The target is the Transcription regulator AsnC/Lrp ligand binding domain-containing protein from the TACK group, possibly just one domain of it.

Target sequence: MPSAYVMFNVSSGSEDLILEKLRSIPEVQEACFSYGIYDLVVKIKTDSMEQLKELVSHRLRTMTNVISTLTLIQVEQTKIIVNT

Starting nanobody, numbered sequentially along the chain: QVQLVESGGGLVQAGGSLRLSCAASGLTFGFYDMAWFRRAPGKEREFVAAIIPVFGPTYYADSVKGRFTISRDHAKNTVSLQMNSLRPEDTAVYYCAAIRPNDKDLSFEPSAVAYWGQGTRVTVSA

Backbone model:
């Protein structure tokens, strides 16, 4: 079950429009405003890597008012369990 | 239609603990700054705690730091407030709130709240 964080730069004043569009996409789980060089941080989860690539490349990156994106694909973390 | 429903309030002795819960319908918590506010008798609503989507940073009013812990369960679409070491001055109606996301500072003012719950009463006896 692949997941990723997608950072967005968007046209000035379009943040609410982009958030509204993101709410309609089932694979988008969370979104918040970012302070810094990106405007929004979005967490996505898909059933397959192919679906993840399709979502990012053809649906998210191409949205009107999106200037650029940076995608960080999340790899499964190794857990360290400490018994005390 | 958005509904925020609080639960877990009640009467507790000073030094005790309570866990409040807020369940949402009609919205996904992952798109809102989720917060708890409280209103003591004769006072204005005041900020208690907030949790931000994605990475989950938390913020607390100075009066509750170290005693209260806000958390969320994305799968259940709930936010919780664990209240430990309760004091009589914590007596209030506690409200769950969904704060509209925007590019402004993290001020957590009541005027920024998009949706309020109905509130759950917490009474802390001496």
């Amino acid at each position: 079950m692949p997941s990723a964080y997608v950072m967005f730069n968007v046209s000035s004043g379009s943040e609410d429009l982009i958030l509204e569009k993101l709410r309609s996409i089932p694979e988008v789980q969370e979104a918040c405003f970012s302070y810094g060089i990106y405007d929004l941080v979005v967490k996505i989860k898909t059933d397959s890597m192919e679906q993840l690539k399709e979502l990012v490349s053809h649906r998210l990156r191409t949205m009107t008012n999106v200037i650029s994106t940076l995608t960080l694909i999340q790899v499964e973390q190794t857990k360290i369990i400490v018994n005390t | 239609q958005v509904q925020l429903v609080e639960s877990g309030g009640g009467l507790v002795q000073a030094g005790g603990s309570l866990r409040l819960s807020c369940a949402a319908s009609g919205l996904t918590f992952g798109f809102y700054d989720m917060a708890w506010f409280r209103r003591a008798p004769g006072k204005e609503r005041e900020f208690v705690a907030a949790i931000i989507p994605v990475f989950g940073p938390t913020y607390y009013a100075d009066s509750v730091k170290g005693r209260f812990t806000i958390s969320r369960d994305h799968a259940k679409n709930t936010v919780s407030l664990q209240m430990n070491s309760l004091r009589p001055e914590d007596t209030a109606v506690y409200y769950c709130a969904a704060i509209r996301p925007n590019d402004k500072d993290l001020s957590f003012e009541p005027s920024a709240v998009a949706y309020w719950g109905q509130g759950t009463r917490v009474t802390v006896s001496a």

However plausible they look, the structures and binding effects described here were computed, not measured.

## Variant 1: R100->Y

The starting nanobody served as the first reference. It had no reliable placement on the target, so nothing could be said about what its CDR3 residue R100 touched. With R100->Y, the predicted interaction was undermined. Trading a positive charge for an aromatic ring left the placement unresolved.

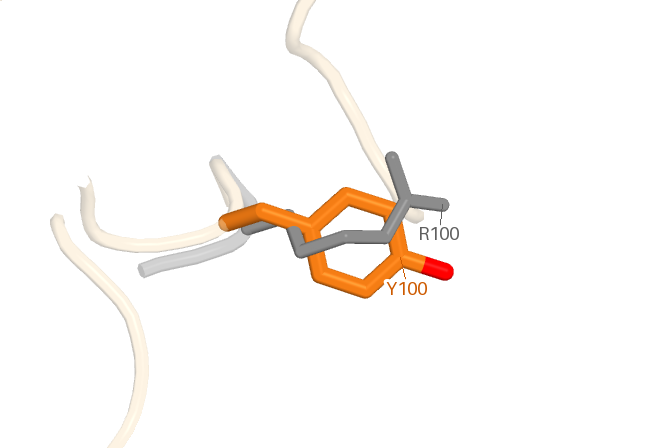
R100->Y, with the old binder overlaid on the new pose, the old side chain gray and the new one orange; target residues, blue in close-ups, are too distant to appear. Here and below, any dashes link polar atoms that lie close in one sampled model; only those that persist from model to model count as bonds in the text.

## Variant 2: F31->D + I52->W

F31->D + I52->W put an acid in CDR1 and a bulky ring in CDR2, at positions with no known partners. This binder was a weaker predicted hit than the reference. No dependable contacts emerged to explain why.

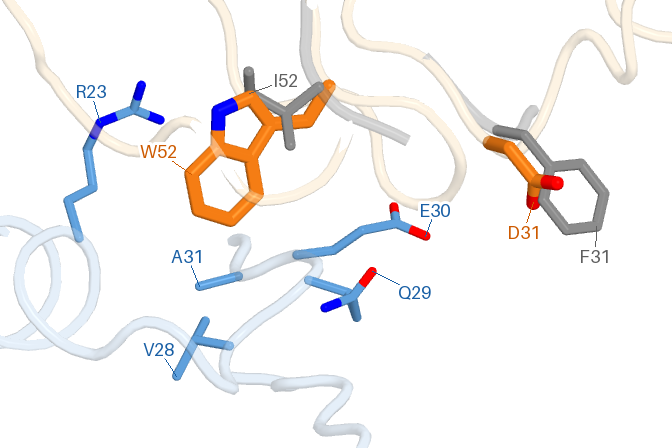
F31->D + I52->W, overlaid on the new pose near target R23 and V28 through A31.

## Variant 3: Y32->R

Y32->R replaced a CDR1 aromatic of unknown role with a long, positive side chain. The computed verdict was detrimental. The pose stayed uncertain, leaving the cause open.

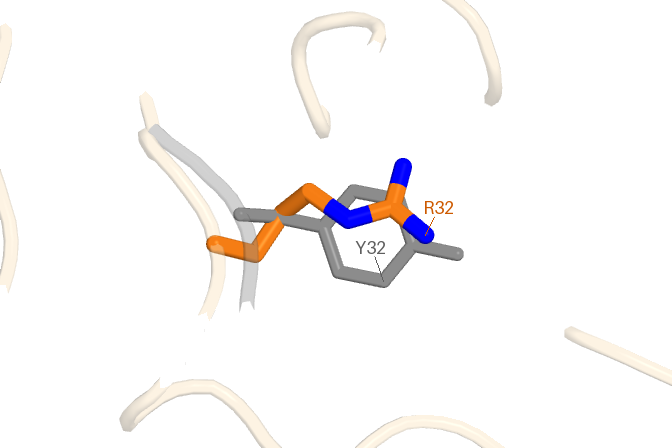
Y32->R, overlaid on the new pose, with no target residue near enough to draw.

## Variant 4: F31->G + D105->Y

F31->G + D105->Y removed a ring from CDR1 and added one to CDR3, again without established contacts to go on. The pair undermined the modelled interaction, and the nanobody still found no definite site.

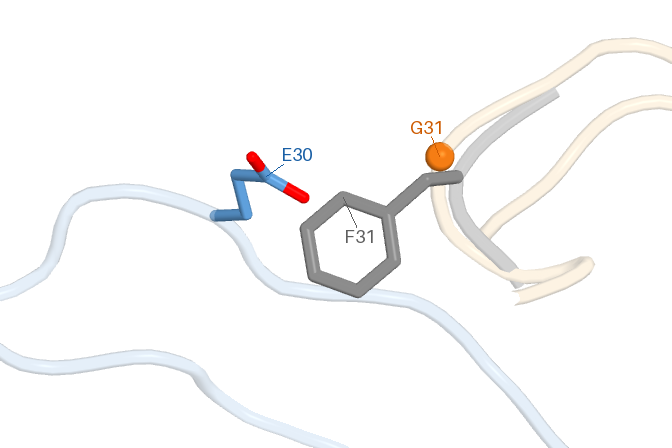
F31->G, overlaid on the new pose beside target E30.

## Variant 5: V54->Y + P101->E

V54->Y + P101->E enlarged a CDR2 side chain and swapped a rigid CDR3 proline for an acid. The result was a weaker predicted hit than the reference. Neither the old residues nor the new ones could be placed with confidence.

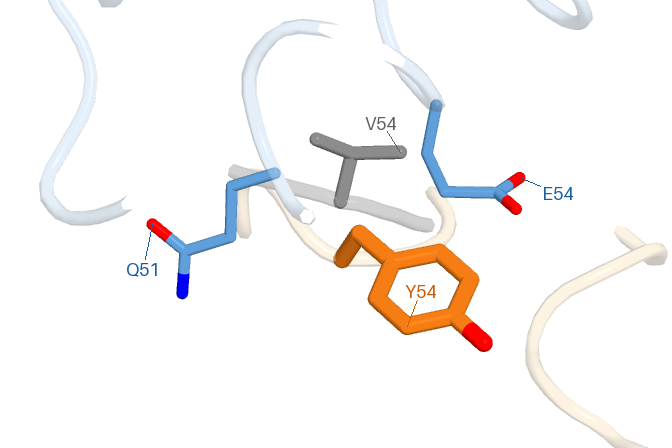
V54->Y, overlaid on the new pose with target Q51 and E54.

## Variant 6: I52->L

I52->L kept this CDR2 residue hydrophobic and only moved its branch point. Even so, the prediction judged it detrimental. With no trustworthy pose before or after, contacts offered no explanation.

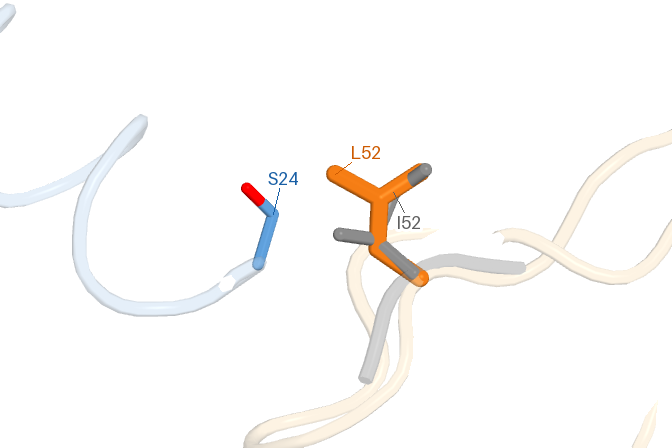
I52->L, overlaid on the new pose near target S24.

## Variant 7: G30->V + V54->H + D105->V + L106->W

These changes spanned all three binding loops, at residues whose partners were unknown. Together they undermined the predicted interaction. The added bulk produced no clear binding mode.

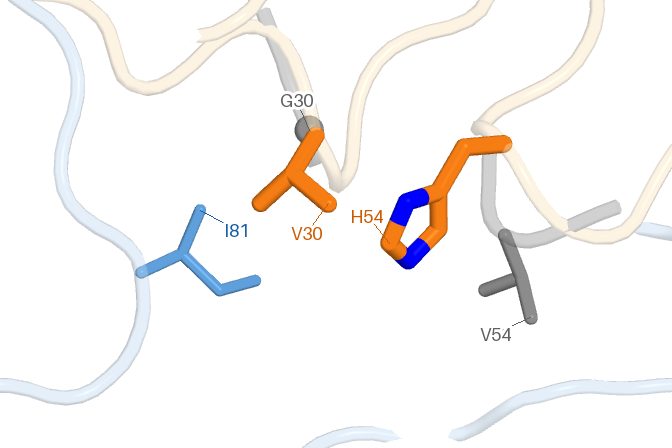
V54->H + G30->V, overlaid on the new pose with target I81.

## Variant 8: F31->I + P101->R

F31->I + P101->R shrank a CDR1 hydrophobe and added positive charge to CDR3. The binder was expected to be a weaker hit than the reference, still the starting sequence, and its placement also remained unsettled.

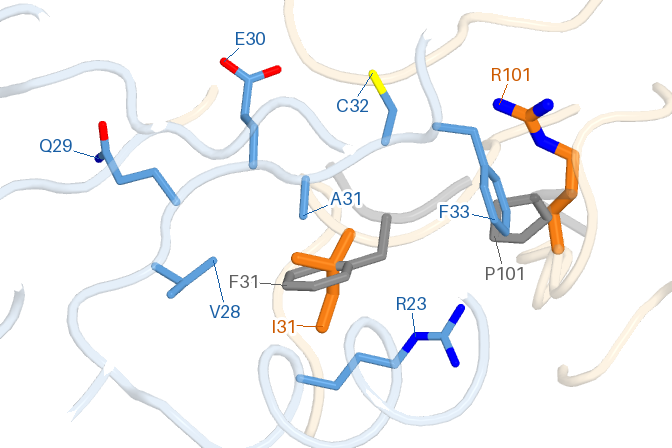
F31->I + P101->R with target R23 and V28 through F33.

## Variant 9: D103->R

D103->R reversed the charge of a CDR3 residue with no assigned partner. The computed verdict was beneficial, and this variant became the reference.

The nanobody now had a defined pose. Its R103 formed a salt bridge with target E15 and lay against target F33. Arginine can pair its charged tip with an acid while resting its long stem on a ring, whereas aspartate would probably have been repelled by E15.

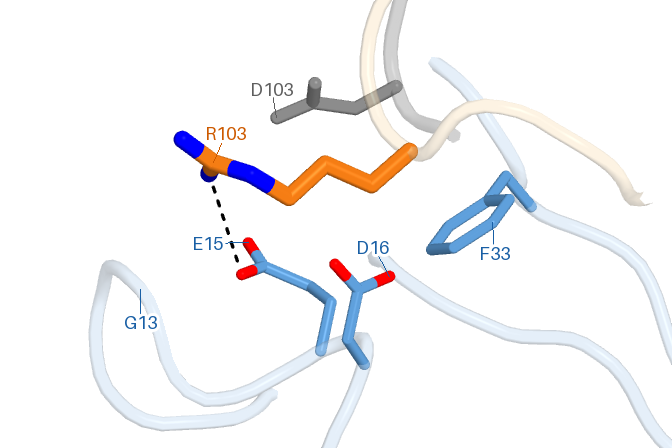
D103->R with target G13, E15, D16 and F33.

## Variant 10: F55->D + R100->Y + P101->G + R103->D

In the new reference, binder F55 rested on target Y5 and V41, P101 on target F33, and R103 on target E15 and F33, while R100 had no steady partner. Changing all four severely undermined the predicted interaction.

The defined pose was lost. Undoing the salt bridge and putting an acid on a hydrophobic patch are both plausible causes, but their effects could not be separated from the rest.

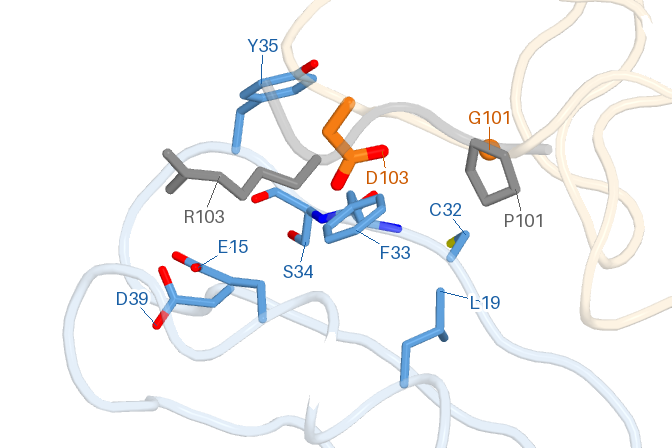
R103->D + P101->G, laid onto the earlier pose with target residues including E15, F33, Y35 and D39.

## Variant 11: G30->S + P53->V + V54->I + D105->Y

Binder G30 shared a backbone hydrogen bond with target A31, P53 touched target C32, and D105 grazed target Y35. Binder V54 nestled among target Y5, E30, A31, C32 and V41, with a backbone hydrogen bond to E30. With all four replaced, the binder was a far weaker predicted hit than the reference.

No reliable pose remained. The closely surrounded valine may have had no room to grow, or losing glycine and proline may have reshaped the loops.

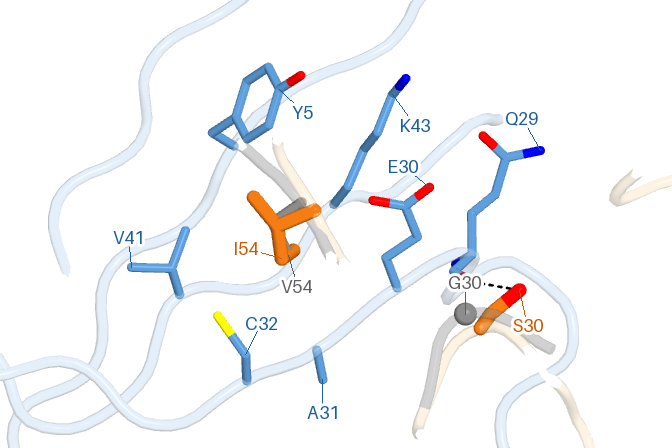
V54->I + G30->S with target Y5, Q29 through C32, V41 and K43.

## Variant 12: R100->Y

R100->Y was tried alone again, now alongside R103. Although binder R100 had no consistent target contact, the computed verdict was strongly detrimental.

The placement became uncertain, which direct contacts do not explain. An indirect effect on CDR3, dependent on the neighbouring residues, is one possibility.

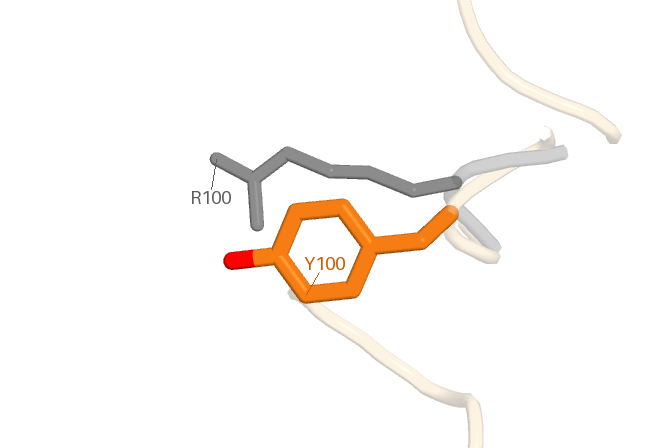
R100->Y, laid onto the earlier pose, with no target residue within drawing range.

## Variant 13: P53->M + R103->F

P53->M + R103->F replaced the proline against target C32 and the arginine against target E15 and F33. Due to these changes, the modelled interaction was badly undermined.

The pose was no longer dependable. Phenylalanine cannot form a salt bridge and methionine lacks proline's backbone restraint, so either could have contributed.

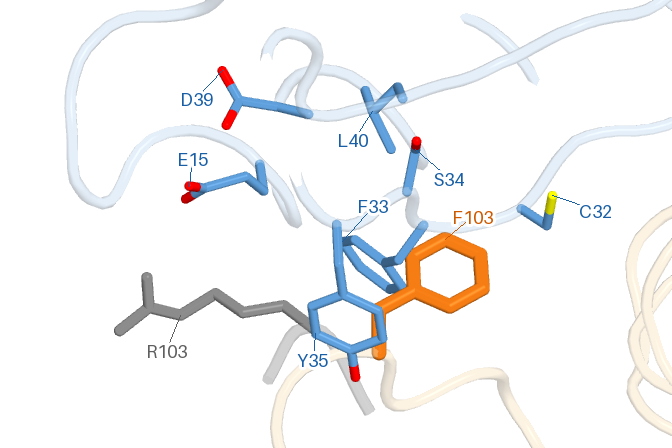
R103->F, laid onto the earlier pose with target residues including E15, F33 and Y35.

## Variant 14: F31->H + V54->L + N102->D + D105->N

Binder F31 sat between a target helix and strand, touching L19, L22, R23, V28 and A31. Binder V54 occupied its niche around target Y5 and V41, while N102 and D105 only brushed target F33 and Y35, respectively. The altered binder was a much weaker predicted hit than the reference.

It had no settled pose. A more polar ring at 31 or a longer side chain at 54 may have spoiled the hydrophobic fit, though neither was tested alone.

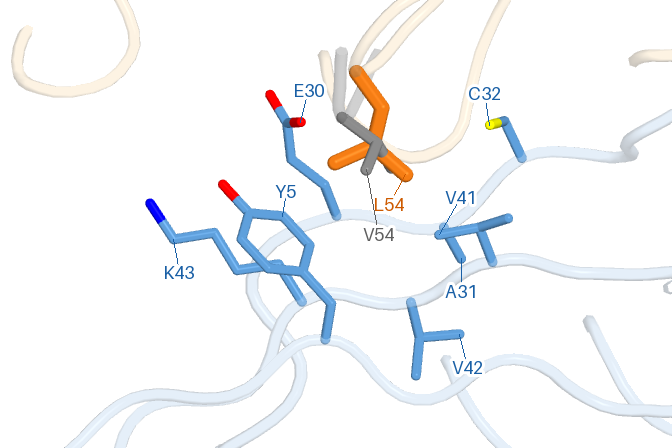
V54->L with target Y5, E30 through C32, and V41 through K43.

## Variant 15: R100->Y + P101->R + N102->R + A114->D

Of these CDR3 residues, P101 leaned on target F33, N102 skimmed it, and R100 and A114 had no stable partners. The computed verdict was strongly beneficial, and all four changes were carried into the new reference.

Binder Y100 hydrogen-bonded to target E20 and lay against target R23. R101 kept the contact with target F33, R102 reached target D16, and D114 still had no steady partner. Elsewhere, binder H74 met target Q29 and K104 met target F33, while R103 lost its salt bridge and most of its packing.

Because R100->Y alone had twice been unfavorable, the tyrosine's usefulness probably depended on its companions. The new arginines may have repositioned the loop while keeping it positive near the target's acidic helix.

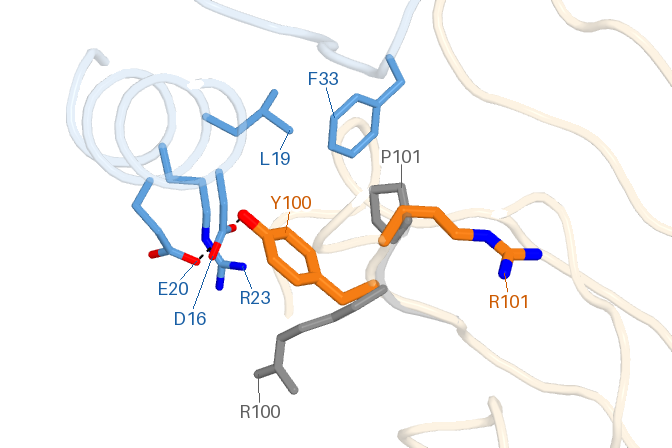
R100->Y + P101->R with target D16, L19, E20, R23 and F33.

## Variant 16: F31->Y + I52->R + Y100->K + R103->V

Beforehand, binder F31 touched target L22, R23, V28 and A31, and I52 touched target C32. Y100 engaged target E20 and R23, and R103 grazed target F33 and Y35. With these four changes, the predicted interaction was sharply undermined.

Yet polar contacts appeared. Binder Y31 hydrogen-bonded to the target backbone at L22 and R23, R52 did so at F33, and binder T28 bonded to target R23. K100 formed a salt bridge with target E20 but also approached the positive R23. That repulsion, or the cost of burying polar groups, may have outweighed the new bonds.

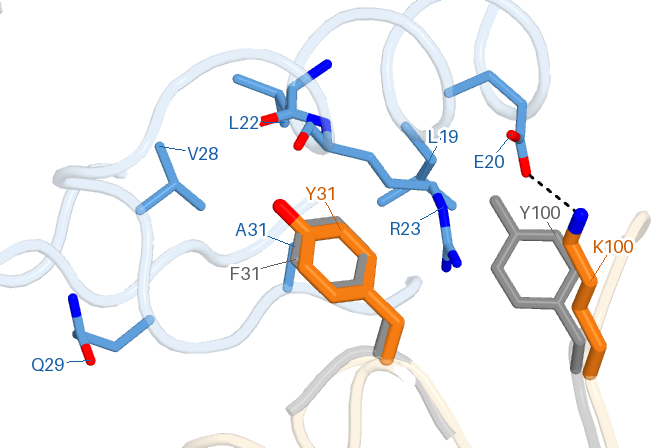
F31->Y + Y100->K with target residues including E20, L22, R23 and A31.

## Variant 17: I52->L + R103->V

I52->L + R103->V altered the isoleucine on target C32 and the arginine lightly touching target F33 and Y35. This binder was a stronger predicted hit than the reference, and both changes were kept.

L52 now rested on target Y35 and V103 on target D16. Binder V54 added target V42, while F31 gained a backbone hydrogen bond to target R23 and contact with E30, letting go of L22 and V28. Binder H74 left target Q29. With its salt bridge already gone, R103 was probably dispensable. Leucine had been unfavorable in the starting sequence but may have suited this pose, though neither change can be credited alone.

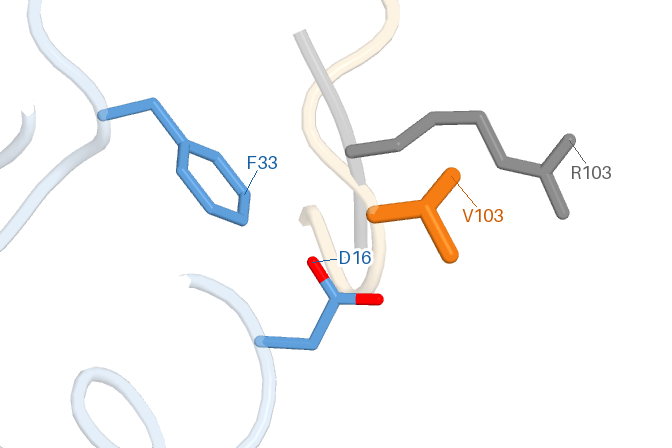
R103->V with target D16 and F33.

## What this target wants from a binder

Variant 17 was the best design overall, predicted to be far better than the start. It carried I52->L + R100->Y + P101->R + N102->R + D103->V + A114->D.

Final sequence: QVQLVESGGGLVQAGGSLRLSCAASGLTFGFYDMAWFRRAPGKEREFVAAILPVFGPTYYADSVKGRFTISRDHAKNTVSLQMNSLRPEDTAVYYCAAIYRRVKDLSFEPSAVDYWGQGTRVTVSA

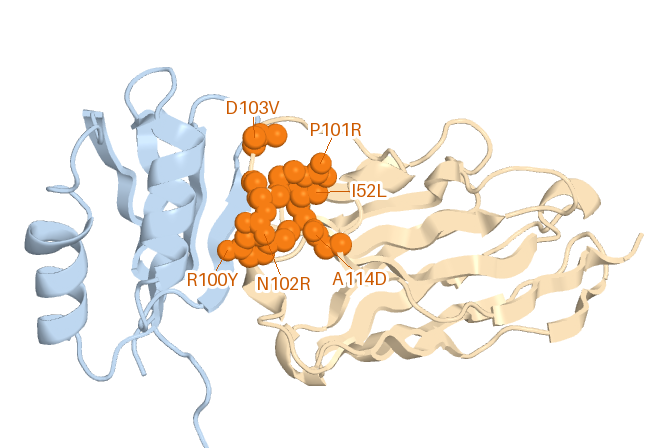
The whole final complex, with the target pale blue, the binder pale orange and side chains that differ from the start as orange spheres.

The predictions favor a hydrophobic CDR2 against the target's strands: L52 on target Y35, P53 on target C32, a compact V54 among target Y5, E30 through C32, V41 and V42, and an aromatic F55 on target Y5, M7 and V41. In CDR1, they favor G30 pairing backbones with target A31 and a nonpolar ring at 31 beside target R23. The framework helps too, with binder R72 forming a salt bridge to target E30 and H74 resting against it.

In CDR3, they favor tyrosine at 100, spanning target E20 and R23, in the company of arginines at 101 and 102, the first lying on target F33. A small V103 fits beside target D16, and L106 covers target Y35. The long, positive K104 runs along target F33 and Y35, bonds to the backbone of S34 and pairs with D39.

They disfavor tyrosine at 100 on its own. Polar or smaller residues at 31, larger ones at 54, an acid at 55 and replacements for G30 or P53 also look best avoided, although these were only tried in combinations. Against this target, the predictions favor preserving snug hydrophobic packing over simply adding hydrogen bonds.